# Reading an antibody interface on ribosomal protein uL11

The target is large ribosomal subunit protein uL11 from *Wolbachia pipientis* wMel.

Target sequence: MSVIVAKINLLMEAGKAVPGPKIASVLGPRGIPVPKFCEAFNKVTSAANANYKVGDLVTVRISIKDDRSHDFTVSGPPVAYLLKQEAKLSKSSGNPGKELVAKLPMSAIIKVAKCKMVDMKVDNEDSAVKMVVGTAKSMGIEVVEG

Starting antibody Fv, with heavy (H:) and light (L:) chains each numbered sequentially: VH: DVQLQESGPGLVKPSQSLSLTCSVTGYSITSGNYWNWIRQFPGNKLEWMGYIYQGGYTSYNPSLKNRVSITRDTSKNQFFLKLNSVTAEDTARYYCTREAGSALYWGQGTLVTVSA VL: DIVMTQSQKFMSTSVGDRVSITCKASQNVNNNLAWYQQKPGQSPKLLIYSASNRYTGVPDRFTGSGSGTDFTLTINNMKSEDLADYFCQQSWISPDTFGAGTKLELK

Structure prediction before any mutation:
């Protein structure tokens, strides 16, 4: 029976993790073979998934056990990442280079909220939308009609 | 506490398939981390054949990729080796192992002889 | 593939000696290096994990050292029960690879 002795949270690109200094500095001291870990992560996160696509930044939660084994779970992209993606799409179509502090239509907010509801295991869309609006405001994104 | 035990036929004819079972007690094969098959030839050379990861995906030694497959039955806590088209050069002692924390934990090993 | 080289196939030794067995990896394996002891007719037994940590029940006369590519297993005050094959193994990158082994023999 194994006891969890440490927990680590990382942001990693789904399906595209490579061994690098950042990952190695966090996982190497814990006895995790970083290349093998990246291989396992890439296999898990390359499978068909409604929550994220290959290349998306995802949250990885790693548990280290007292027998030096590890487990990891993956959840979808952070809300801030999803909002930046929507703002880039809006900026690309509307375009000028100074709109990183931007406006997003409520439809984009709802899209992000629905994506995160799978991770949050929440049935209440209104609650998820409120959380996403809160994050958008903290990032300097104004939510508008449309 | 974790115990691994290999089982299967000790004699296999050339061109047939070798099939082995690893029965694991005291630890779940759906947990940490890699569940390997390794063989030791006469003369003591060791060769990693492949693993099934705790999450179910497999990785194989490129030298064996077309002949080897590893599967599992999580309800029985067992994982399996199949090696196709065997020859006398596949005669070896076959081990299943658990890999965690930079180390292997070995089963007892089972001798498989390939002979007409 | 990472090639693990144990340059000494055989080592002649006497009870009480200090014995050093070396292992060189063809590329960096960090500290993902293990040492195993194998006696005739037995399964390999883990001695050292993560390059330098003794496994439970292993006598303190066994020590592991090194990192990256150069590793050493040292047996202080060698005993007759230590006569065996010793091999290193890296688990950093698939495929796992093993040294060819070093057999300790009495002079």
């Amino acid at each position: 029976m194994s006891v969890i002795v440490a927990k680590i949270n990382l942001l990693m690109e789904a399906g595209k993790a490579v061994p690098g200094p950042k990952i190695a500095s966090v996982l190497g001291p814990r006895g995790i073979p970083v290349p093998k870990f990246c291989e396992a992560f890439n296999k898990v996160t390359s499978a068909a998934n409604a929550n994220y696509k290959v290349g998306d930044l995802v949250t990885v939660r790693i548990s280290i056990k007292d027998d030096r084994s590890h487990d990891f779970t993956v959840s979808g992209p952070p809300v801030a990442y999803l909002l930046k993606q929507e703002a880039k799409l809006s900026k690309s179509s509307g375009n000028p280079g100074k709109e990183l502090v931007a406006k997003l239509p409520m439809s984009a907010i709802i899209k992000v909220a629905k994506c995160k509801m799978v991770d949050m295991k929440v049935d209440n869309e209104d609650s998820a939308v409120k959380m996403v609006v809160g994050t958008a405001k903290s990032m300097g994104i104004e939510v508008v009609e449309g | 506490d974790v115990q691994l035990q290999e089982s299967g036929p000790g004699l296999v004819k050339p061109s047939q398939s070798l099939s082995l079972t690893c029965s694991v007690t005291g630890y779940s094969i759906t947990s940490g981390n890699y569940w390997n098959w390794i063989r030791q030839f006469p003369g003591n050379k060791l060769e990693w054949m492949g693993y099934i990861y705790q999450g179910g995906y497999t990785s194989y030694n490129p030298s064996l990729k077309n002949r080897v497959s590893i599967t599992r039955d999580t309800s029985k806590n067992q994982f399996f080796l199949k090696l196709n088209s065997v020859t006398a050069e596949d005669t070896a002692r076959y081990y299943c192992t658990r890999e965690a924390g930079s180390a292997l934990y070995w089963g007892q090993g089972t001798l498989v002889t390939v002979s007409a | 593939d990472i090639v693990m080289t144990q340059s000494q196939k055989f080592m002649s030794t006497s009870v009480g000696d200090r014995v050093s067995i070396t292992c060189k990896a063809s590329q960096n394996v960090n500290n993902n290096l293990a040492w195993y002891q194998q006696k005739p007719g037995q399964s390999p037994k883990l001695l050292i994990y993560s390059a330098s940590n003794r496994y439970t029940g292993v006598p303190d006369r066994f020590t592991g050292s090194g990192s990256g590519t150069d590793f050493t297993l040292t047996i202080n005050n060698m005993k007759s029960e230590d006569l065996a094959d010793y091999f290193c193994q890296q688990s950093w990158i698939s495929p796992d690879t093993f040294g060819a082994g070093t057999k300790l023999e009495l002079k």

All structures and binding effects described here come from computational prediction, not laboratory measurement.

## 1. H:S31I

If H:S31I is tested, it should come out behind the starting design. H:Ser31, in CDR-H1, only grazes Lys65 and Asp71 of the target (whose residues carry no prefix), and isoleucine does the same. A branched hydrocarbon may sit poorly beside two charges, though the contacts show no clear cause. The starting sequence remains our working design.

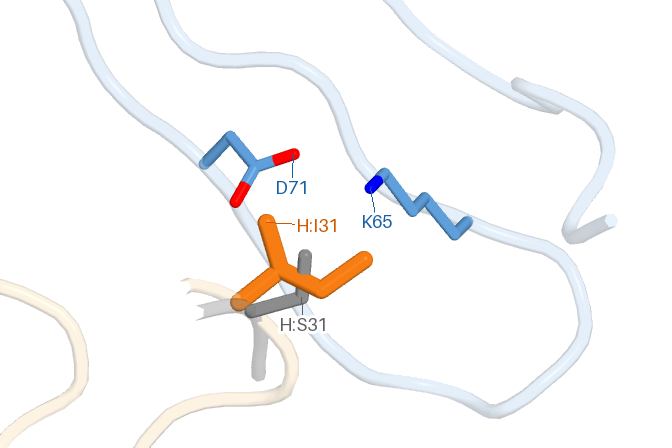
H:S31I beside Lys65 and Asp71, with the old side chain in gray, the new one in orange and target residues in blue. Only one of the repeated predictions is pictured each time, with dashes for its possible hydrogen bonds; the text follows the consensus of the predictions, so the two can differ.

## 2. H:R98Y, L:Y49S, L:S94D

This variant carries H:R98Y, L:Y49S and L:S94D, and is predicted to underperform the working design badly. It has no reliable pose, so we can only consider what it gives up: H:Arg98 forms a salt bridge with Asp67, and the framework residue L:Tyr49 packs against Arg68. L:Ser94 lies near Lys36 and Glu39, mixed company for an aspartate. Any of the three could be responsible, and none is kept.

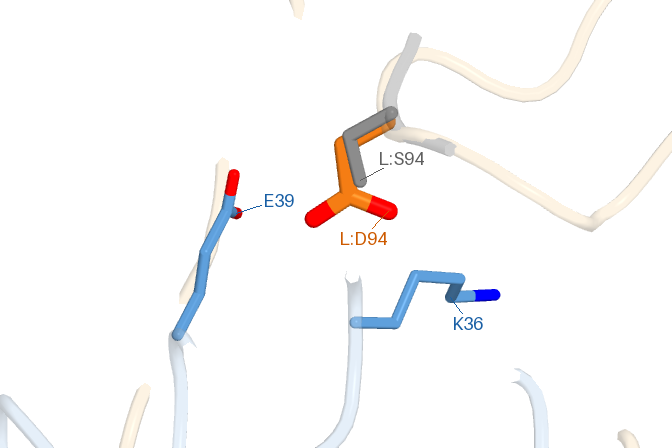
L:S94D with target Lys36 and Glu39.

## 3. H:Y57L

The H:Y57L mutant should bind the target more avidly than the working design. In CDR-H2, the tyrosine lies against Glu39 and Lys43 on a target helix, whereas leucine packs against Ala40 and Lys43. A methyl group and the aliphatic stem of a lysine plausibly suit a wholly nonpolar partner.

Nearby, H:Gln54 trades its hydrogen bond to Asp71 for one to the Phe72 backbone and packs against that residue, while H:Tyr27 gains a hydrogen bond to Ser2. H:Leu57 joins the working design.

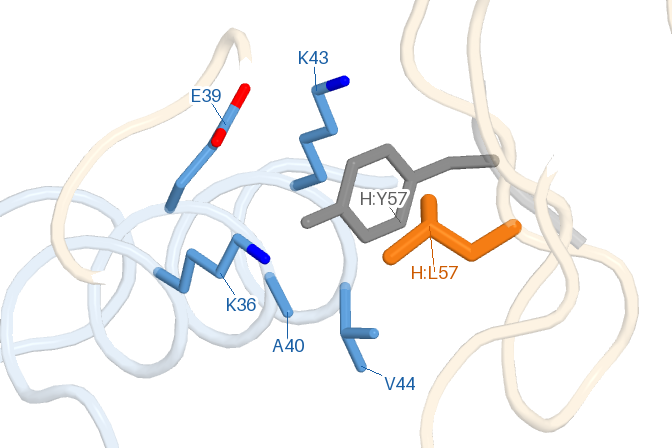
H:Y57L with target Lys36, Glu39, Ala40, Lys43 and Val44.

## 4. H:G32H, H:A100H, L:S91W

Our model suggests that H:G32H, H:A100H and L:S91W together severely hinder recognition of the target. All three replace small residues with rings: H:Ala100 packs against Ser69, H:Gly32 skims Lys65 and Ser69, and L:Ser91 skims Pro33 and Lys36. Crowding is a reasonable guess, but no dependable pose emerges to show where. The changes are dropped.

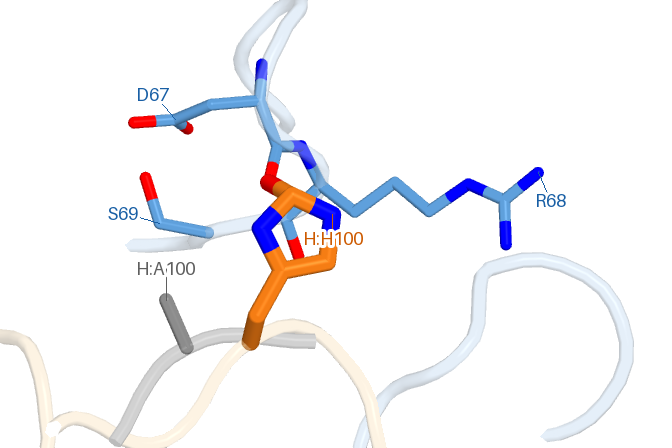
H:A100H with target Asp67, Arg68 and Ser69.

## 5. L:W92I

Basically, L:W92I pushes predicted binding sharply downward. The CDR-L3 tryptophan spans Pro33, Val34 and Pro35, while isoleucine reaches only Pro35. H:Gln54 also loses its packing against Phe72. Proline rings stack well on aromatic faces, so the broad indole probably supplies something that hydrophobicity alone cannot. We keep the tryptophan.

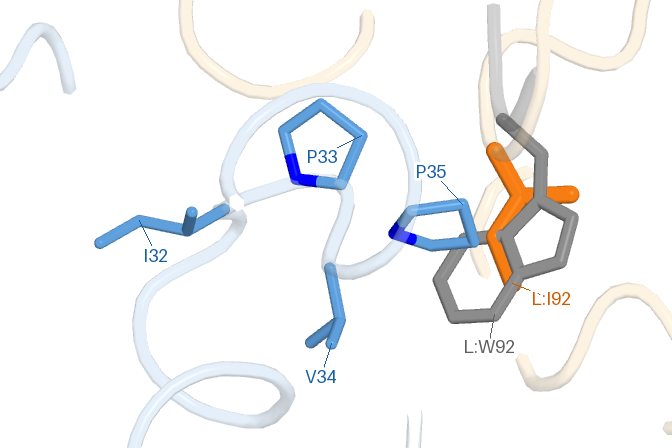
L:W92I with target Ile32, Pro33, Val34 and Pro35.

## 6. H:G32S, L:Y49W, L:S94E

Per the model, combining H:G32S, L:Y49W and L:S94E probably lowers affinity a great deal. The variant finds no convincing pose. It adds a side chain at H:Gly32, enlarges the ring that meets Arg68 and puts an acid near Glu39. Crowding or repulsion could each matter, but we cannot separate them. The working design stands.

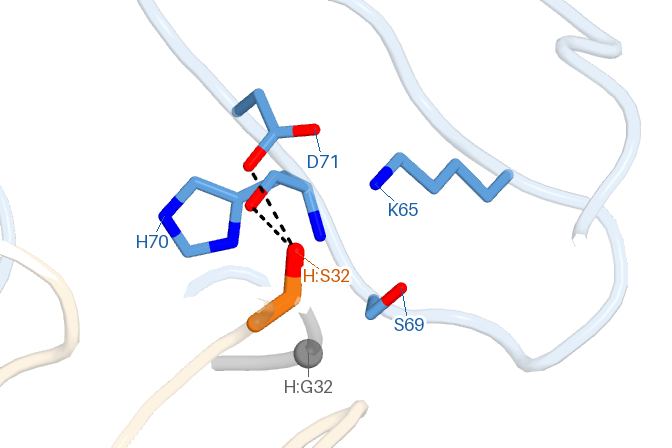
H:G32S with target Lys65, Ser69, His70 and Asp71.

## 7. H:S31F, H:Y51N, H:A103M

If H:S31F, H:Y51N and H:A103M are tested together, they should come out ahead of the working design. H:Phe31 reaches Met1, where serine merely brushed Lys65. In CDR-H3, H:Met103 packs against Arg68, whereas alanine had no stable partner. H:Asn51 gives up the tyrosine's faint contact with Glu39.

The new packing may outweigh two losses elsewhere, the H:Tyr53 contact with Phe72 and the H:Tyr105 hydrogen bond to Arg68. No single change can take the credit, and all three go forward.

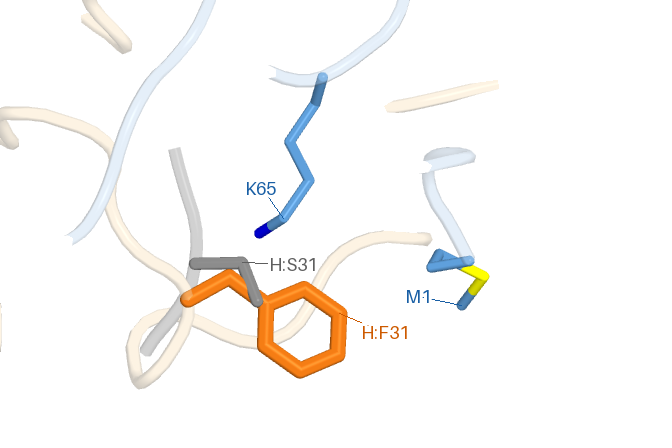
H:S31F with target Met1 and Lys65.

## 8. H:G32S, H:S59Y, H:S102F

Here the binder carries H:G32S, H:S59Y and H:S102F, and is predicted to fall far short of the working design. Yet each position gains contacts. H:Ser32 hydrogen-bonds to Lys65 and the His70 backbone and packs against Asp71. H:Tyr59 replaces serine's hydrogen bond to Glu39 with packing there and bonds to the Glu39 and Ala40 backbone. H:Phe102 covers Gly31, Ile32 and Pro33, where serine hardly reached Pro33.

These contacts do not explain the result, a reminder that more contact need not mean a better fit. Nothing is kept.

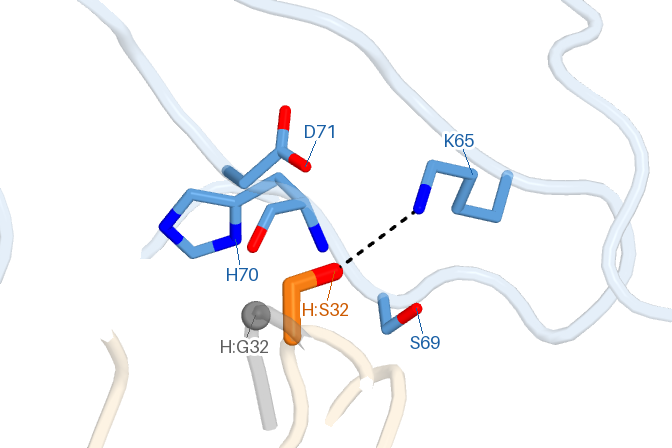
H:G32S with target Lys65, Ser69, His70 and Asp71.

## 9. H:G26D, H:N33Y, H:S59L

The mutant with H:G26D, H:N33Y and H:S59L should bind far less avidly than the working design. Its pose is unresolved. Leucine cannot make the H:Ser59 hydrogen bond to Glu39, and tyrosine may be too large where H:Asn33 approaches Asp67 and Ser69. H:Gly26 has no steady target contact, though replacing it could alter the loop. We leave all three as they were.

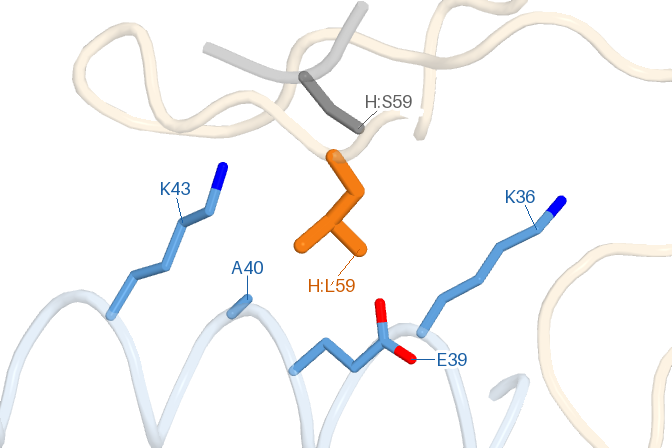
H:S59L with target Lys36, Glu39, Ala40 and Lys43.

## 10. H:Y53F

Our model suggests that H:Y53F has little effect on recognition. The tyrosine packs against Ala40 and hydrogen-bonds to His70 and its backbone. Phenylalanine loses those bonds but packs against both residues, so the hydroxyl appears dispensable. With no clear gain, the working design retains tyrosine.

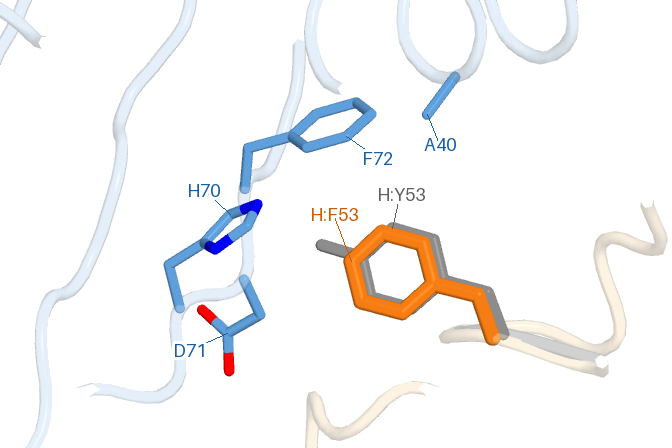
H:Y53F with target Ala40, His70, Asp71 and Phe72.

## 11. L:N30Q

L:N30Q moves predicted binding essentially nowhere. Neither amide makes a lasting target contact from this CDR-L1 position, so the extra methylene presumably has nothing to act on. Asparagine stays.

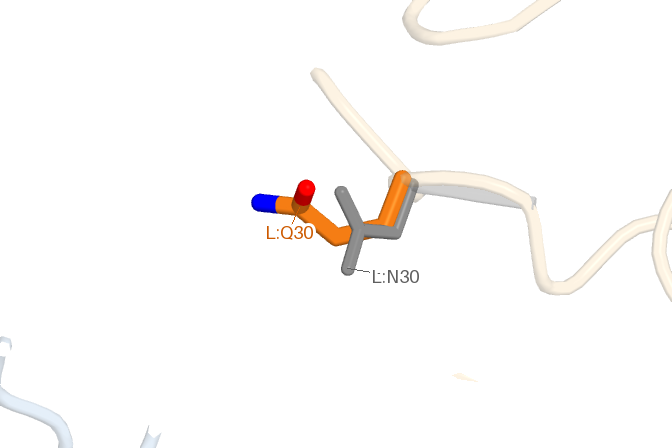
L:N30Q, with no target residue close enough to be drawn.

## 12. H:Y34R, H:R98K, L:S91W

Per the model, H:Y34R with H:R98K and L:S91W probably cuts affinity steeply. No trustworthy pose is found. Arginine would put a positive charge beside Lys36, which H:Tyr34 lightly touches, and tryptophan removes the L:Ser91 hydrogen bond to that same lysine. H:Lys98 preserves charge but may not reproduce arginine's salt bridge to Asp67. The blame cannot be apportioned, and the set is discarded.

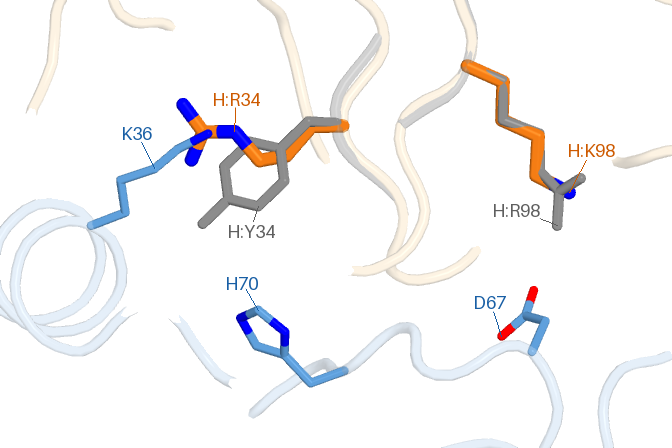
H:Y34R and H:R98K, laid onto the earlier design's pose, with target Lys36, Asp67 and His70.

## 13. L:N32V

If L:N32V is tested, it should come out about level with the working design. Valine, like asparagine, only brushes Pro33. Across the interface, H:Asn33 takes over the His70 hydrogen bonds from H:Tyr53 and packs against Ser69, while H:Gln54 loses packing against Asp71. These shifts seem to balance, and the change is not adopted.

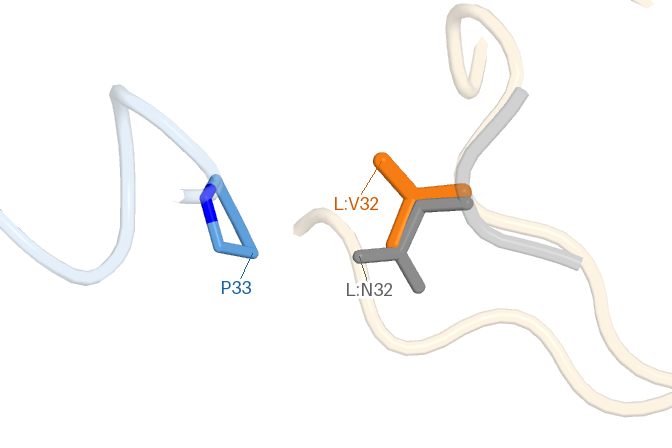
L:N32V with target Pro33.

## 14. H:Y53F, H:L57F, L:N32V

This binder carries H:Y53F, H:L57F and L:N32V, and is predicted to outperform the working design. H:Phe57 packs against Lys43, Val44 and Ala47, further along the helix than leucine's Ala40, Lys43 and Val44. H:Phe53 covers Ala40 and Lys43, leaving the His70 hydrogen bonds to H:Asn33, which also packs against Ser69. L:Val32 now rests on Pro33, although L:Trp92 loses Val34 and H:Gln54 loses Asp71.

H:Y53F and L:N32V were each neutral alone, which points toward H:Phe57 or cooperation among the three. Unlike the original tyrosine, H:Phe57 offers a ring with no polar tip, which may suit this nonpolar patch. All three enter the working design.

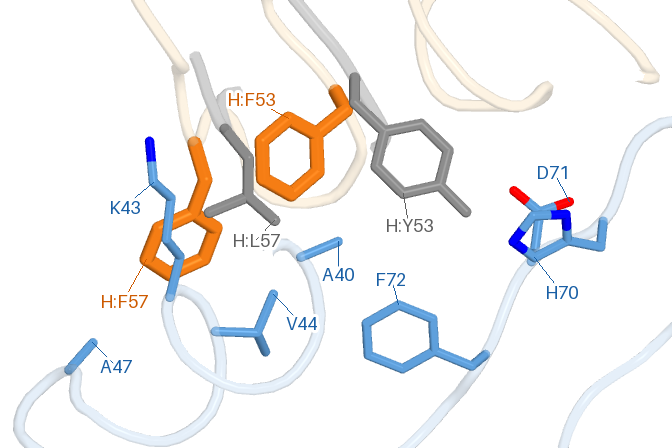
H:Y53F and H:L57F with target Ala40, Lys43, Val44, Ala47, His70, Asp71 and Phe72.

## 15. H:Y34E, H:Q54Y, H:F57D

The variant with H:Y34E, H:Q54Y and H:F57D should bind much less avidly than the working design. It has no credible pose. Acids near Lys36 and Lys43 might look complementary, but they replace rings that pack against those lysines, and aspartate would also face Val44 and Ala47. H:Q54Y removes the amide from a residue that hydrogen-bonds to the Phe72 backbone. None is retained.

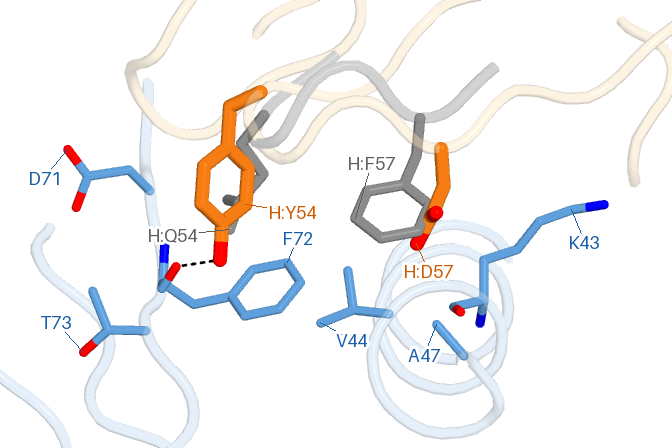
H:F57D and H:Q54Y with target Lys43, Val44, Ala47, Asp71, Phe72 and Thr73.

## 16. H:Y34E, H:F57D, H:A100P

Our model suggests that H:Y34E, H:F57D and H:A100P together greatly hinder recognition. The pose is again uncertain, even with H:Gln54 intact. That casts suspicion on the two shared acids, although proline could independently distort CDR-H3 where H:Ala100 meets Ser69. The working design is unchanged.

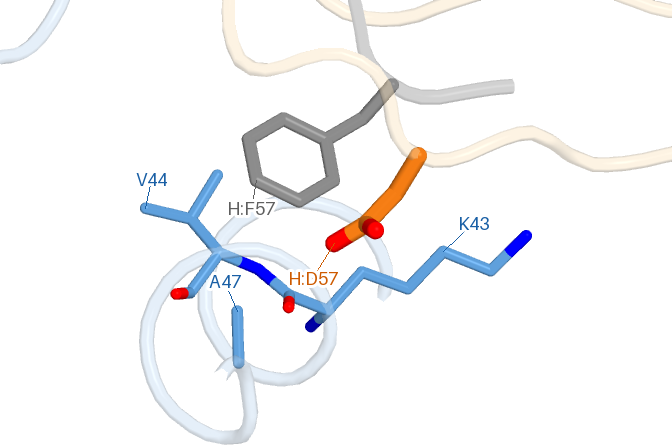
H:F57D with target Lys43, Val44 and Ala47.

## What this target wants

The best design overall is variant 14, predicted to bind far better than the start, with a confidently modelled interface. It differs from the start by H:S31F, H:Y51N, H:Y53F, H:Y57F, H:A103M and L:N32V.

Final sequence: VH: DVQLQESGPGLVKPSQSLSLTCSVTGYSITFGNYWNWIRQFPGNKLEWMGNIFQGGFTSYNPSLKNRVSITRDTSKNQFFLKLNSVTAEDTARYYCTREAGSMLYWGQGTLVTVSA VL: DIVMTQSQKFMSTSVGDRVSITCKASQNVNNVLAWYQQKPGQSPKLLIYSASNRYTGVPDRFTGSGSGTDFTLTINNMKSEDLADYFCQQSWISPDTFGAGTKLELK

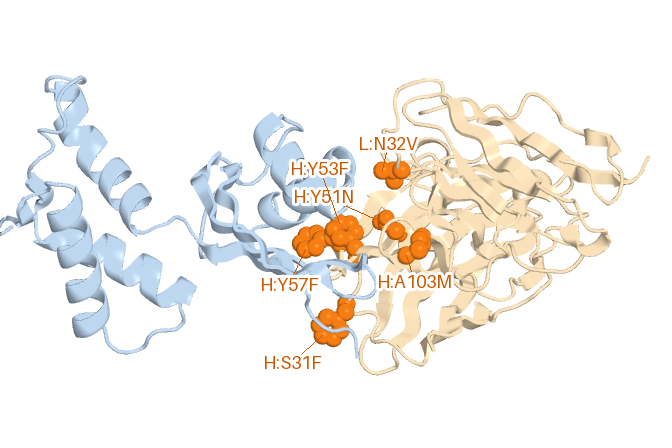
The whole final complex, with the target in pale blue, the binder in pale orange and side chains that differ from the start as orange spheres.

The predictions favor nonpolar side chains at H:53 and H:57, covering the target from Ala40 to Ala47, and a broad aromatic at L:92. That tryptophan covers Pro33 and Pro35 with help from L:Val32 and L:Ile93, and has the clearest support from a single change.

Around this packing, the favored design keeps salt bridges from H:Glu99 and L:Asp96 to Lys36, and from H:Arg98 to Asp67. H:Tyr34 packs against Lys36, while H:Met103 and L:Tyr49 meet Arg68. The amides H:Asn33 and H:Gln54 hydrogen-bond along the target strand at His70 and Phe72, and the small hydroxyl residues H:Ser59 and L:Ser94 bond to Lys43 and Glu39, respectively.

The predictions argue against shrinking L:Trp92. More tentatively, since these changes came only in groups, they disfavor charges at H:34 and H:57, acids at L:94, replacing H:Arg98 or L:Tyr49, and added bulk at H:Gly32, H:Ser59, H:Ala100 or L:Ser91.